The starting design is a nanobody modelled against an alpha amylase inhibitor, with its CDRs and part of its framework lying across several strands and the adjoining loops.

Target: MTTIWRWTAALAATLGAISLTTAAPAFAAETAKVAPAEAAPSCFSVRQWEDLKITGFRSYAEVKNNCSRAYRVRVIWKLDFDGSCKSVLPGTGFTEWRQGKMPSVDEIRLC

Starting binder: QVQLVESGGGLVQPGGSLRLSCAASGFTFGNYHMNWYRQVPGQGLEWVTSIWASGSTSYADSVKGRFTVSRDNPKSTVSLQMNSLKPEDTGVYYCMAVDPWDTESLHWGQGTQVTVSS

Modelled complex:
């Protein structure tokens, strides 16, 4: 009895792992095709510049939350990968960069 | 080690004024965005005002025209002048510093109590 129960518990954990693998990839692909995410409120500001480093040019974006509430946002880049989703409190911000002169910010998007 | 120390809190009558100060150390002060937040009794943490590294300022609607934030980069200090104080301004006021290059590292002071009461 105890041996069967232990194998059943291991199989249940395996079933849980199977559920995670099948749900995550398919769900992510489907949500990407459904609808565009909303732009961040107009109280977000962005400053962009370029700088020459020893490794070549970098394109920078500084994002500031001038709103009175927190938002989760990401930078959407032209000609490079989009930024990660970040929680941004009022009066806070972040800076990110991409290699080269060609990348530029398309929008700040809610996530 | 980053340190923020608030001072200037106290008891004041409605309509009165207080000036809070935040002394900063352990980082390049001029590069940081500085904030005042407050903990109001029975409520969560509330944003009050920001002064960005650029010197630009932002205020919550509830304090606009009554509060003035300023910074003195050579002295590594932020000040909050609070005029026309109301009972609803009562709370613990926190100074907060943000490194724009490491936004997951928020630095908070210990807080200073402001009490507006008759």

All structures here, and every gain, loss or tie, are computational estimates rather than measurements. Numbering is sequential along each chain, with no antibody scheme applied.

The binder's Asn35 and Tyr37 hydrogen-bond to the target backbone at Gly91 and Pro90, respectively, while framework Trp47 rests on target Ser68 and Pro90. In CDR2, Trp52 spans target Lys64, Asn65, Asn66, Gly91 and Thr92. CDR3 follows the target strand from Thr92 to Thr95: its Pro100 makes a main-chain hydrogen bond with Thr95, and its Trp101 lies against target Tyr60 and Thr95. This design is our first reference, the best so far, on which changes are made.

## Round 1: positions 35 and 106

With Asn35Phe and Leu106Phe, the predicted complex is far looser than the reference. The variant cannot be placed reliably. Binder Leu106 only grazed target Leu89 and Thr92, whereas Asn35 sat against the target backbone at Gly91. A ring may not fit there, though either change could be responsible.

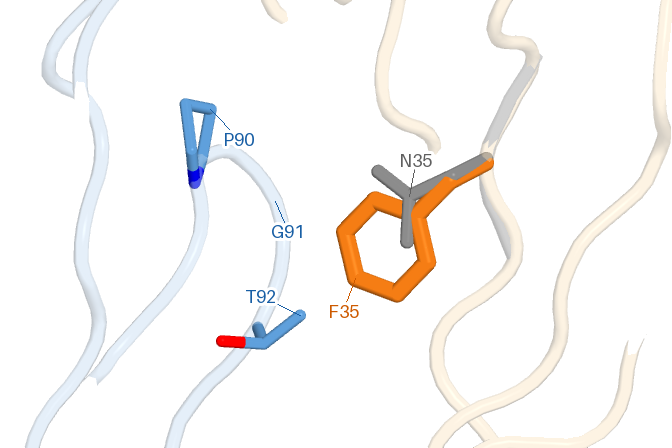
Asn35Phe laid onto the earlier pose, with the old side chain gray, the new one orange, and target Pro90, Gly91 and Thr92 blue. Only one of the repeated predictions is pictured each time, with dashes for its possible hydrogen bonds; the discussion ignores those that don't recur across predictions.

## Round 2: position 58

For Ser58His, the computed verdict is an impaired binder. The CDR2 serine just brushed target Asn66; histidine reaches target Lys64 and hydrogen-bonds to it. But the pose shifts, with binder Ser50 replacing Asn35 as the partner of target Gly91 and binder Trp47 leaving target Ser68. The rearrangement apparently costs more than the new contacts repay.

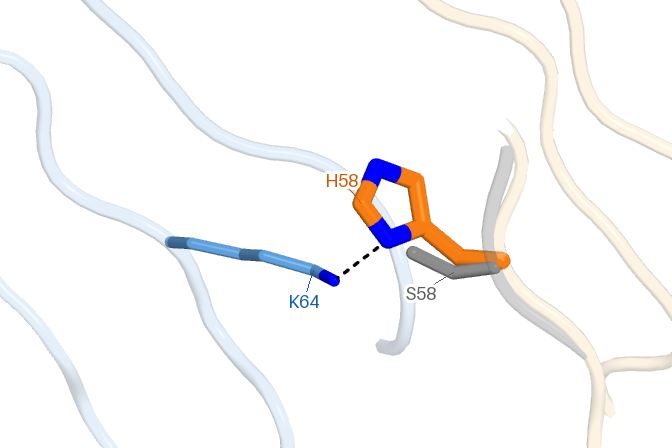
Ser58His beside target Lys64, with the old binder laid onto the new pose.

## Round 3: positions 54 and 101

The Ser54Asn, Trp101Ala variant seems, in the model, to bind about as strongly as the reference. Asparagine, like serine, hardly reaches target Lys64. Alanine gives up the packing on target Tyr60 and Thr95, and binder Pro100 loses its backbone bond. The contacts do not explain why this costs so little. Neither change is kept.

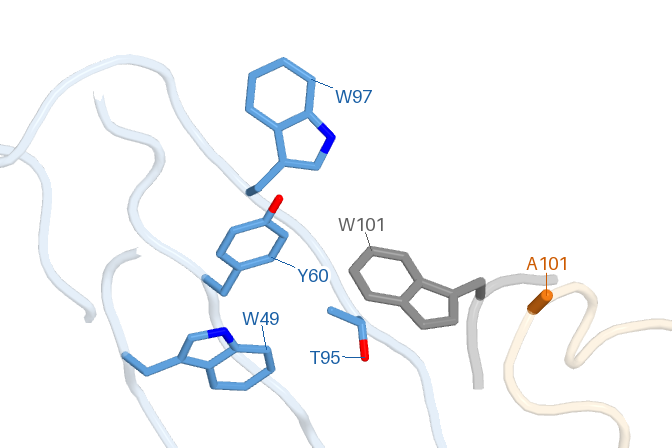
Trp101Ala with target Trp49, Tyr60, Thr95 and Trp97.

## Round 4: positions 54 and 56

Under Ser54Asp and Ser56Asp, the interface is expected to become stronger. In CDR2, Asp54 turns a glancing contact with target Lys64 into a salt bridge, and framework Trp47 picks up target Cys67. Binder position 56 has no steady partner before or after. Charge pairing at 54 is the natural explanation, although it is not tested alone. Both aspartates enter the reference.

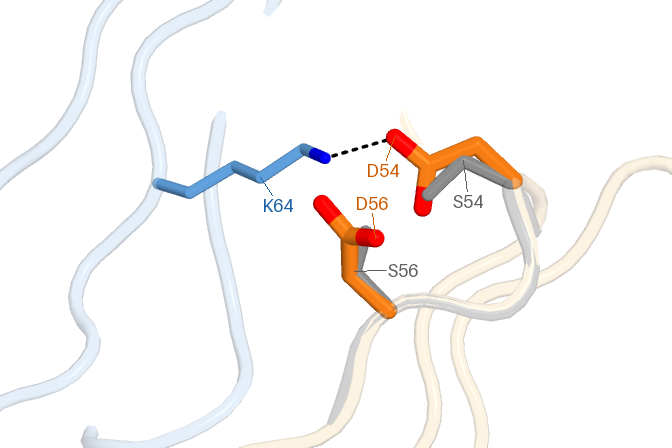
Ser54Asp and Ser56Asp with target Lys64, the old binder laid onto the new pose.

## Round 5: positions 35 and 50

Consider Asn35Tyr with Ser50Asp: predicted affinity falls far below the reference, and no dependable pose emerges. Both original side chains lie by target Gly91, the asparagine bonded to it and the serine just touching. Crowding by the ring, or burial of a carboxylate against backbone, could each account for this.

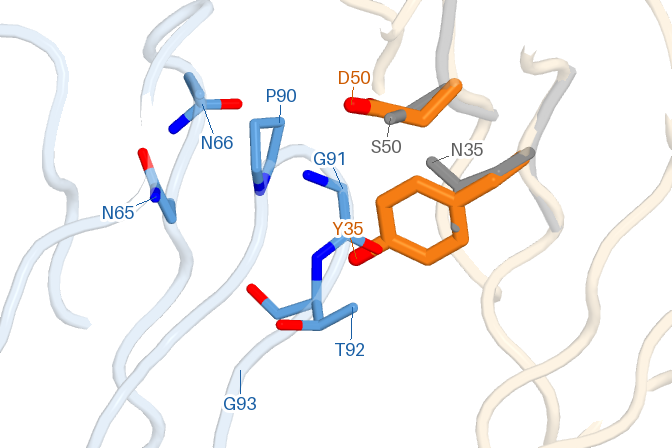
Asn35Tyr and Ser50Asp laid onto the earlier pose, with target Asn65, Asn66 and Pro90 through Gly93.

## Round 6: position 96

The complex bearing Met96Leu is predicted to be looser than the reference. Either side chain only skims target Thr92, but the pose moves, separating binder Trp47 from target Cys67 and binder Thr103 from target Gly93. The branched leucine may act indirectly, altering how the base of CDR3 sits.

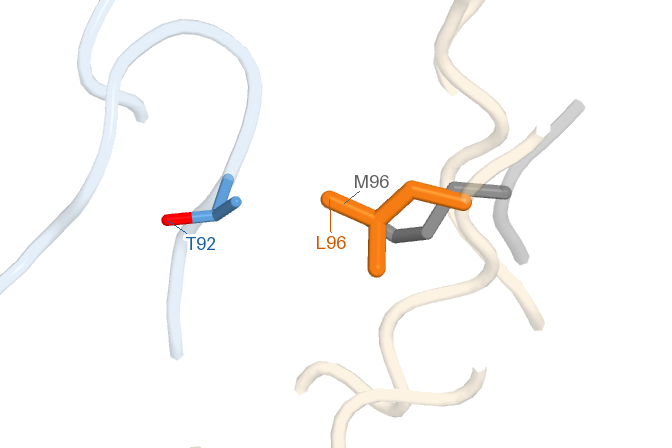
Met96Leu beside target Thr92.

## Round 7: positions 52 and 101

For Trp52Leu with Trp101Ser, the prediction is a severely impaired binder, with no trustworthy pose. Binder Trp52 covered target Lys64 through Asn66 plus Gly91 and Thr92, while Trp101 met target Trp49, Tyr60 and Thr95. Since losing Trp101 is tolerated in round 3, suspicion falls on position 52.

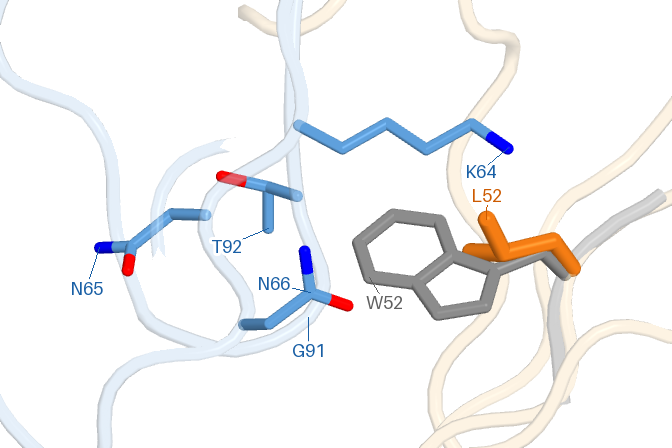
Trp52Leu laid onto the earlier pose, with target Lys64 through Asn66, Gly91 and Thr92.

## Round 8: positions 52 and 58

Pairing Trp52Leu with Ser58Leu appears to make modelled binding much weaker, and the placement is again uncertain. In the reference, both original side chains pack against target Asn66 and hydrogen-bond to it. Leucine side chains can supply neither bond, which may contribute to the loss.

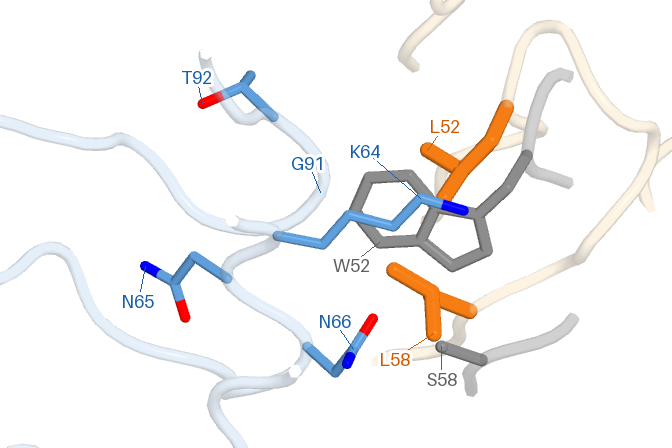
Trp52Leu and Ser58Leu with target Lys64 through Asn66, Gly91 and Thr92.

## Round 9: positions 52 and 105

Under Trp52Leu and Ser105Gly, the computed interface becomes far weaker, with no settled arrangement. Binder Ser105 had no lasting target contact to lose. Glycine could loosen CDR3, but the simpler reading is that leucine cannot cover the surface the indole did.

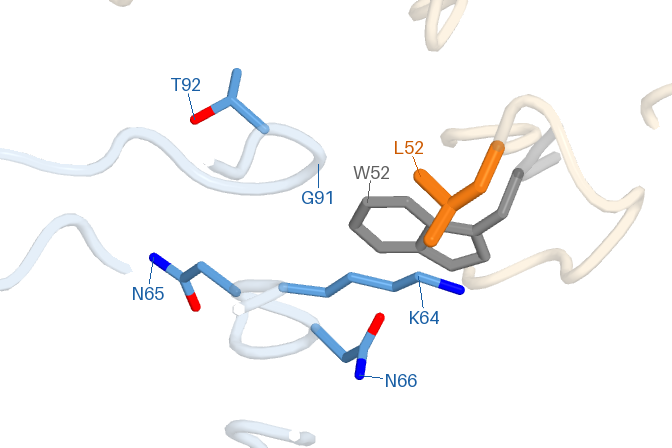
Trp52Leu near target Lys64 through Asn66, Gly91 and Thr92.

## Round 10: position 58

Take Ser58Ala: predicted affinity is essentially that of the reference. Alanine still packs against target Asn66 without the hydrogen bond, suggesting that the hydroxyl adds little. The reference keeps its serine.

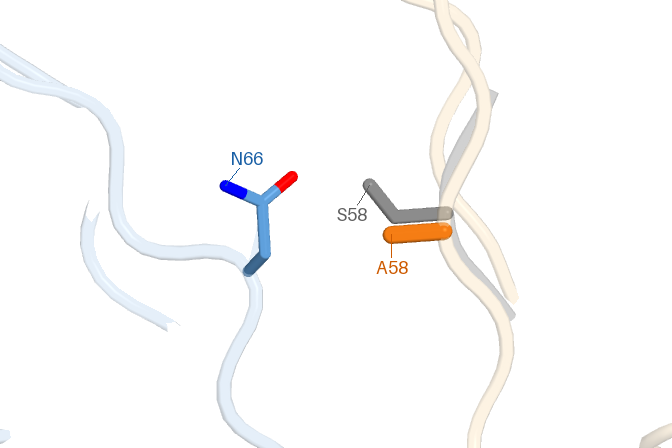
Ser58Ala beside target Asn66.

## Round 11: positions 52 and 106

With Trp52Leu and Leu106Trp, the complex is expected to be far looser than the reference, and its geometry is unresolved. Binder Leu106 had only light contact with target Ile4, Trp5, Leu89 and Thr92. Extra bulk there may hurt, but every pairing with Trp52Leu has fared alike, which implicates the shared change.

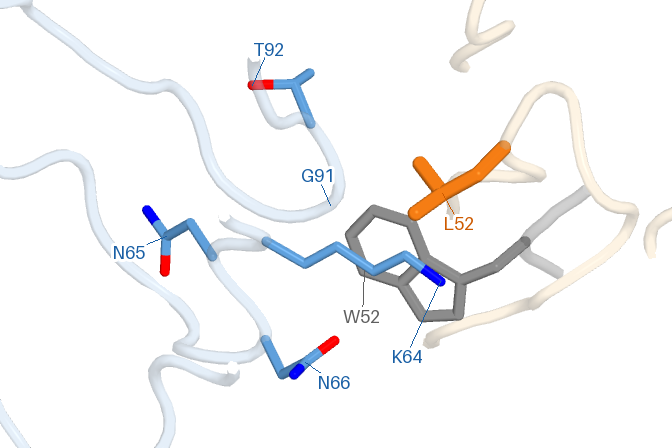
Trp52Leu with target Lys64 through Asn66, Gly91 and Thr92.

## Round 12: positions 105 and 106

On Ser105Leu with Leu106Ala, the computed verdict is an impaired binder. Binder position 105 still finds no steady partner. Alanine at 106 loses the light touch on target Leu89 and Thr92, only brushing target Thr3 and Trp5. Lost hydrophobic cover or an unpartnered leucine could be the cost.

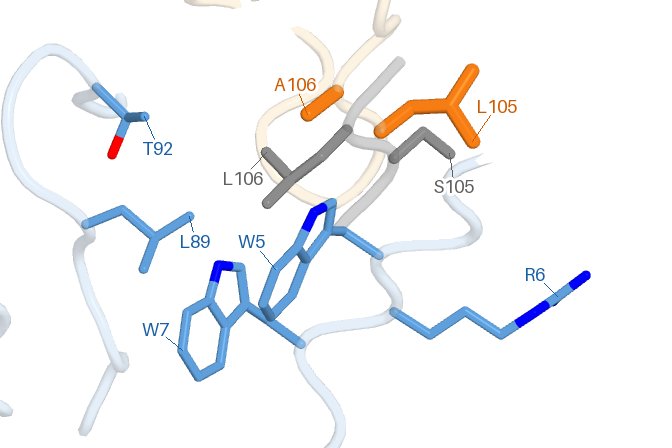
Leu106Ala and Ser105Leu with target Trp5, Arg6, Trp7, Leu89 and Thr92.

## Round 13: position 35

The Asn35Gly variant seems, by prediction, to bind more strongly than the reference. The asparagine's bond to target Gly91 disappears, but binder Ser50 takes up that backbone, and binder Trp47 gains target Asn66 and Gly91. Hydrogen bonds from binder His33 to target Glu62 and binder Trp52 to target Asn66 are lost. Removing the side chain probably lets the target nestle closer, consistent with the poor showing of both variants with rings here. Gly35 is carried forward.

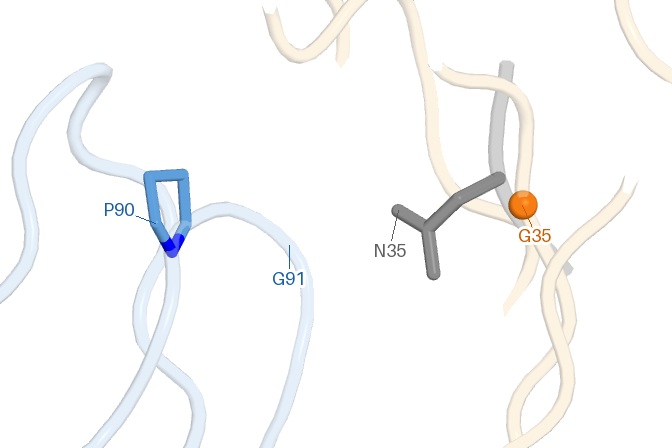
Asn35Gly with target Pro90 and Gly91.

## Round 14: positions 96 and 103

Under Met96Leu and Thr103Ile, the interface is predicted to strengthen. Leucine eases off target Thr92, where methionine had been packed, and isoleucine lies on target Gly93, whereas threonine lay on Phe94. Binder Leu106 now settles against target Leu89. Since Met96Leu alone is unfavorable in round 6, the more hydrophobic isoleucine may drive the gain, but that earlier background lacked Gly35. Both changes join the reference.

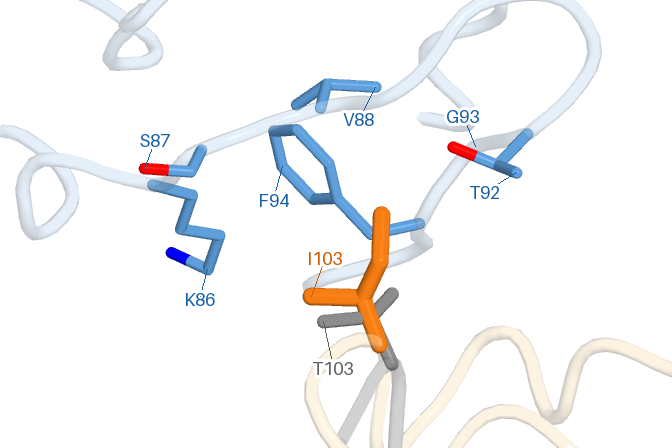
Thr103Ile with target Lys86 through Val88 and Thr92 through Phe94.

## Round 15: position 106

Consider Leu106Val: computed affinity is neither clearly raised nor lowered. The shorter valine only grazes target Leu89 and Thr3, while binder Tyr37 gains packing on target Pro90, perhaps in compensation. Leucine stays.

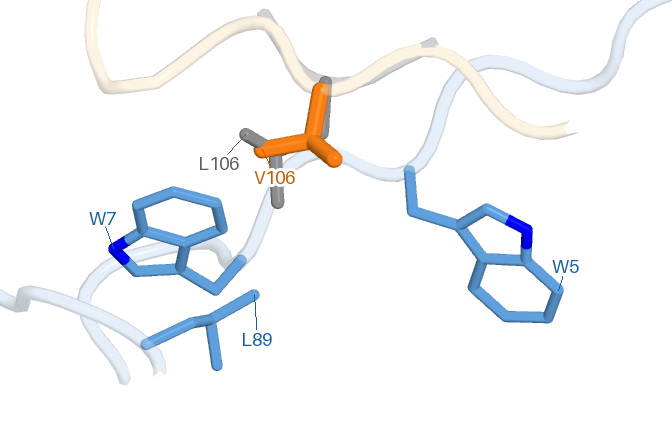
Leu106Val with target Trp5, Trp7 and Leu89, the old binder laid onto the new pose.

## Round 16: position 58

With Ser58Glu, the modelled complex is looser than the reference. Glutamate keeps the packing on target Asn66 but loses the hydrogen bond. Alanine shed that bond harmlessly, so other losses probably matter more: binder Trp47 leaves target Asn66 and Cys67, and binder Asp54 loses the salt bridge it now makes with target Arg47.

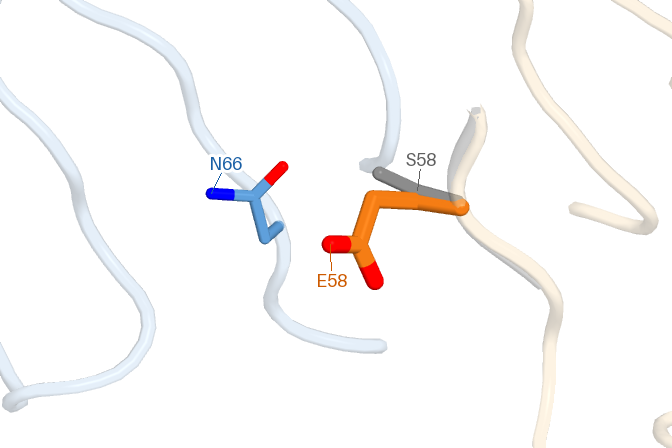
Ser58Glu beside target Asn66, with the old binder laid onto the new pose.

## Round 17: position 33

For His33Ile, the predicted verdict is a poorer binder. This CDR1 histidine rested on target Gly93; isoleucine adds Thr92, but the pose shifts. Binder Asp56 gains a salt bridge to target Lys64, yet binder Trp47 and Asp54 lose the same contacts as in round 16, which plausibly outweighs the gains.

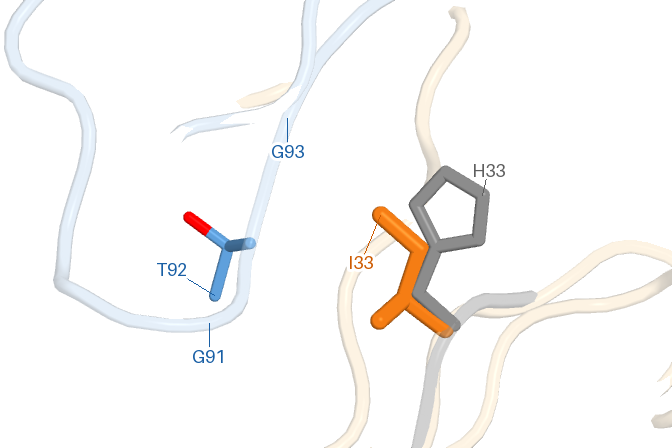
His33Ile with target Gly91, Thr92 and Gly93, the old binder laid onto the new pose.

## What this target wants

The best design comes from round 14 and carries Asn35Gly, Ser54Asp, Ser56Asp, Met96Leu and Thr103Ile. Its interface is confidently modelled, and it is predicted to bind far better than the start.

Final binder: QVQLVESGGGLVQPGGSLRLSCAASGFTFGNYHMGWYRQVPGQGLEWVTSIWADGDTSYADSVKGRFTVSRDNPKSTVSLQMNSLKPEDTGVYYCLAVDPWDIESLHWGQGTQVTVSS

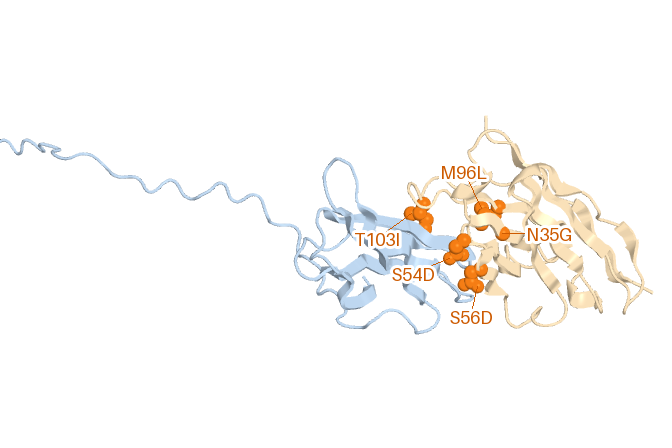
The final complex, target pale blue and binder pale orange, with side chains that differ from the start as orange spheres.

The predictions favor a close fit around target Pro90 and Gly91, with binder Tyr37 and Ser50 bonding to the backbone, Trp47 packed alongside and glycine leaving room at 35. They favor tryptophan at binder position 52, across target Lys64, Gly91 and Thr92, and an acid at 54 to pair with target Arg47 and Lys64, despite nearby Glu62.

In CDR3, the preferred surface is hydrophobic: Val98, Ile103 and Pro100 follow target Thr92 through Thr95, and leucine or valine at 106 faces target Leu89. Binder Trp101 packs broadly but appears dispensable, at least in the starting background.

Elsewhere on the binder, the predictions favor keeping His33 and a small serine or alanine at 58. They argue against leucine at 52, rings at 35 and possibly an acid at 50, though these appear only in paired changes, and against buying a local contact by shifting the whole pose.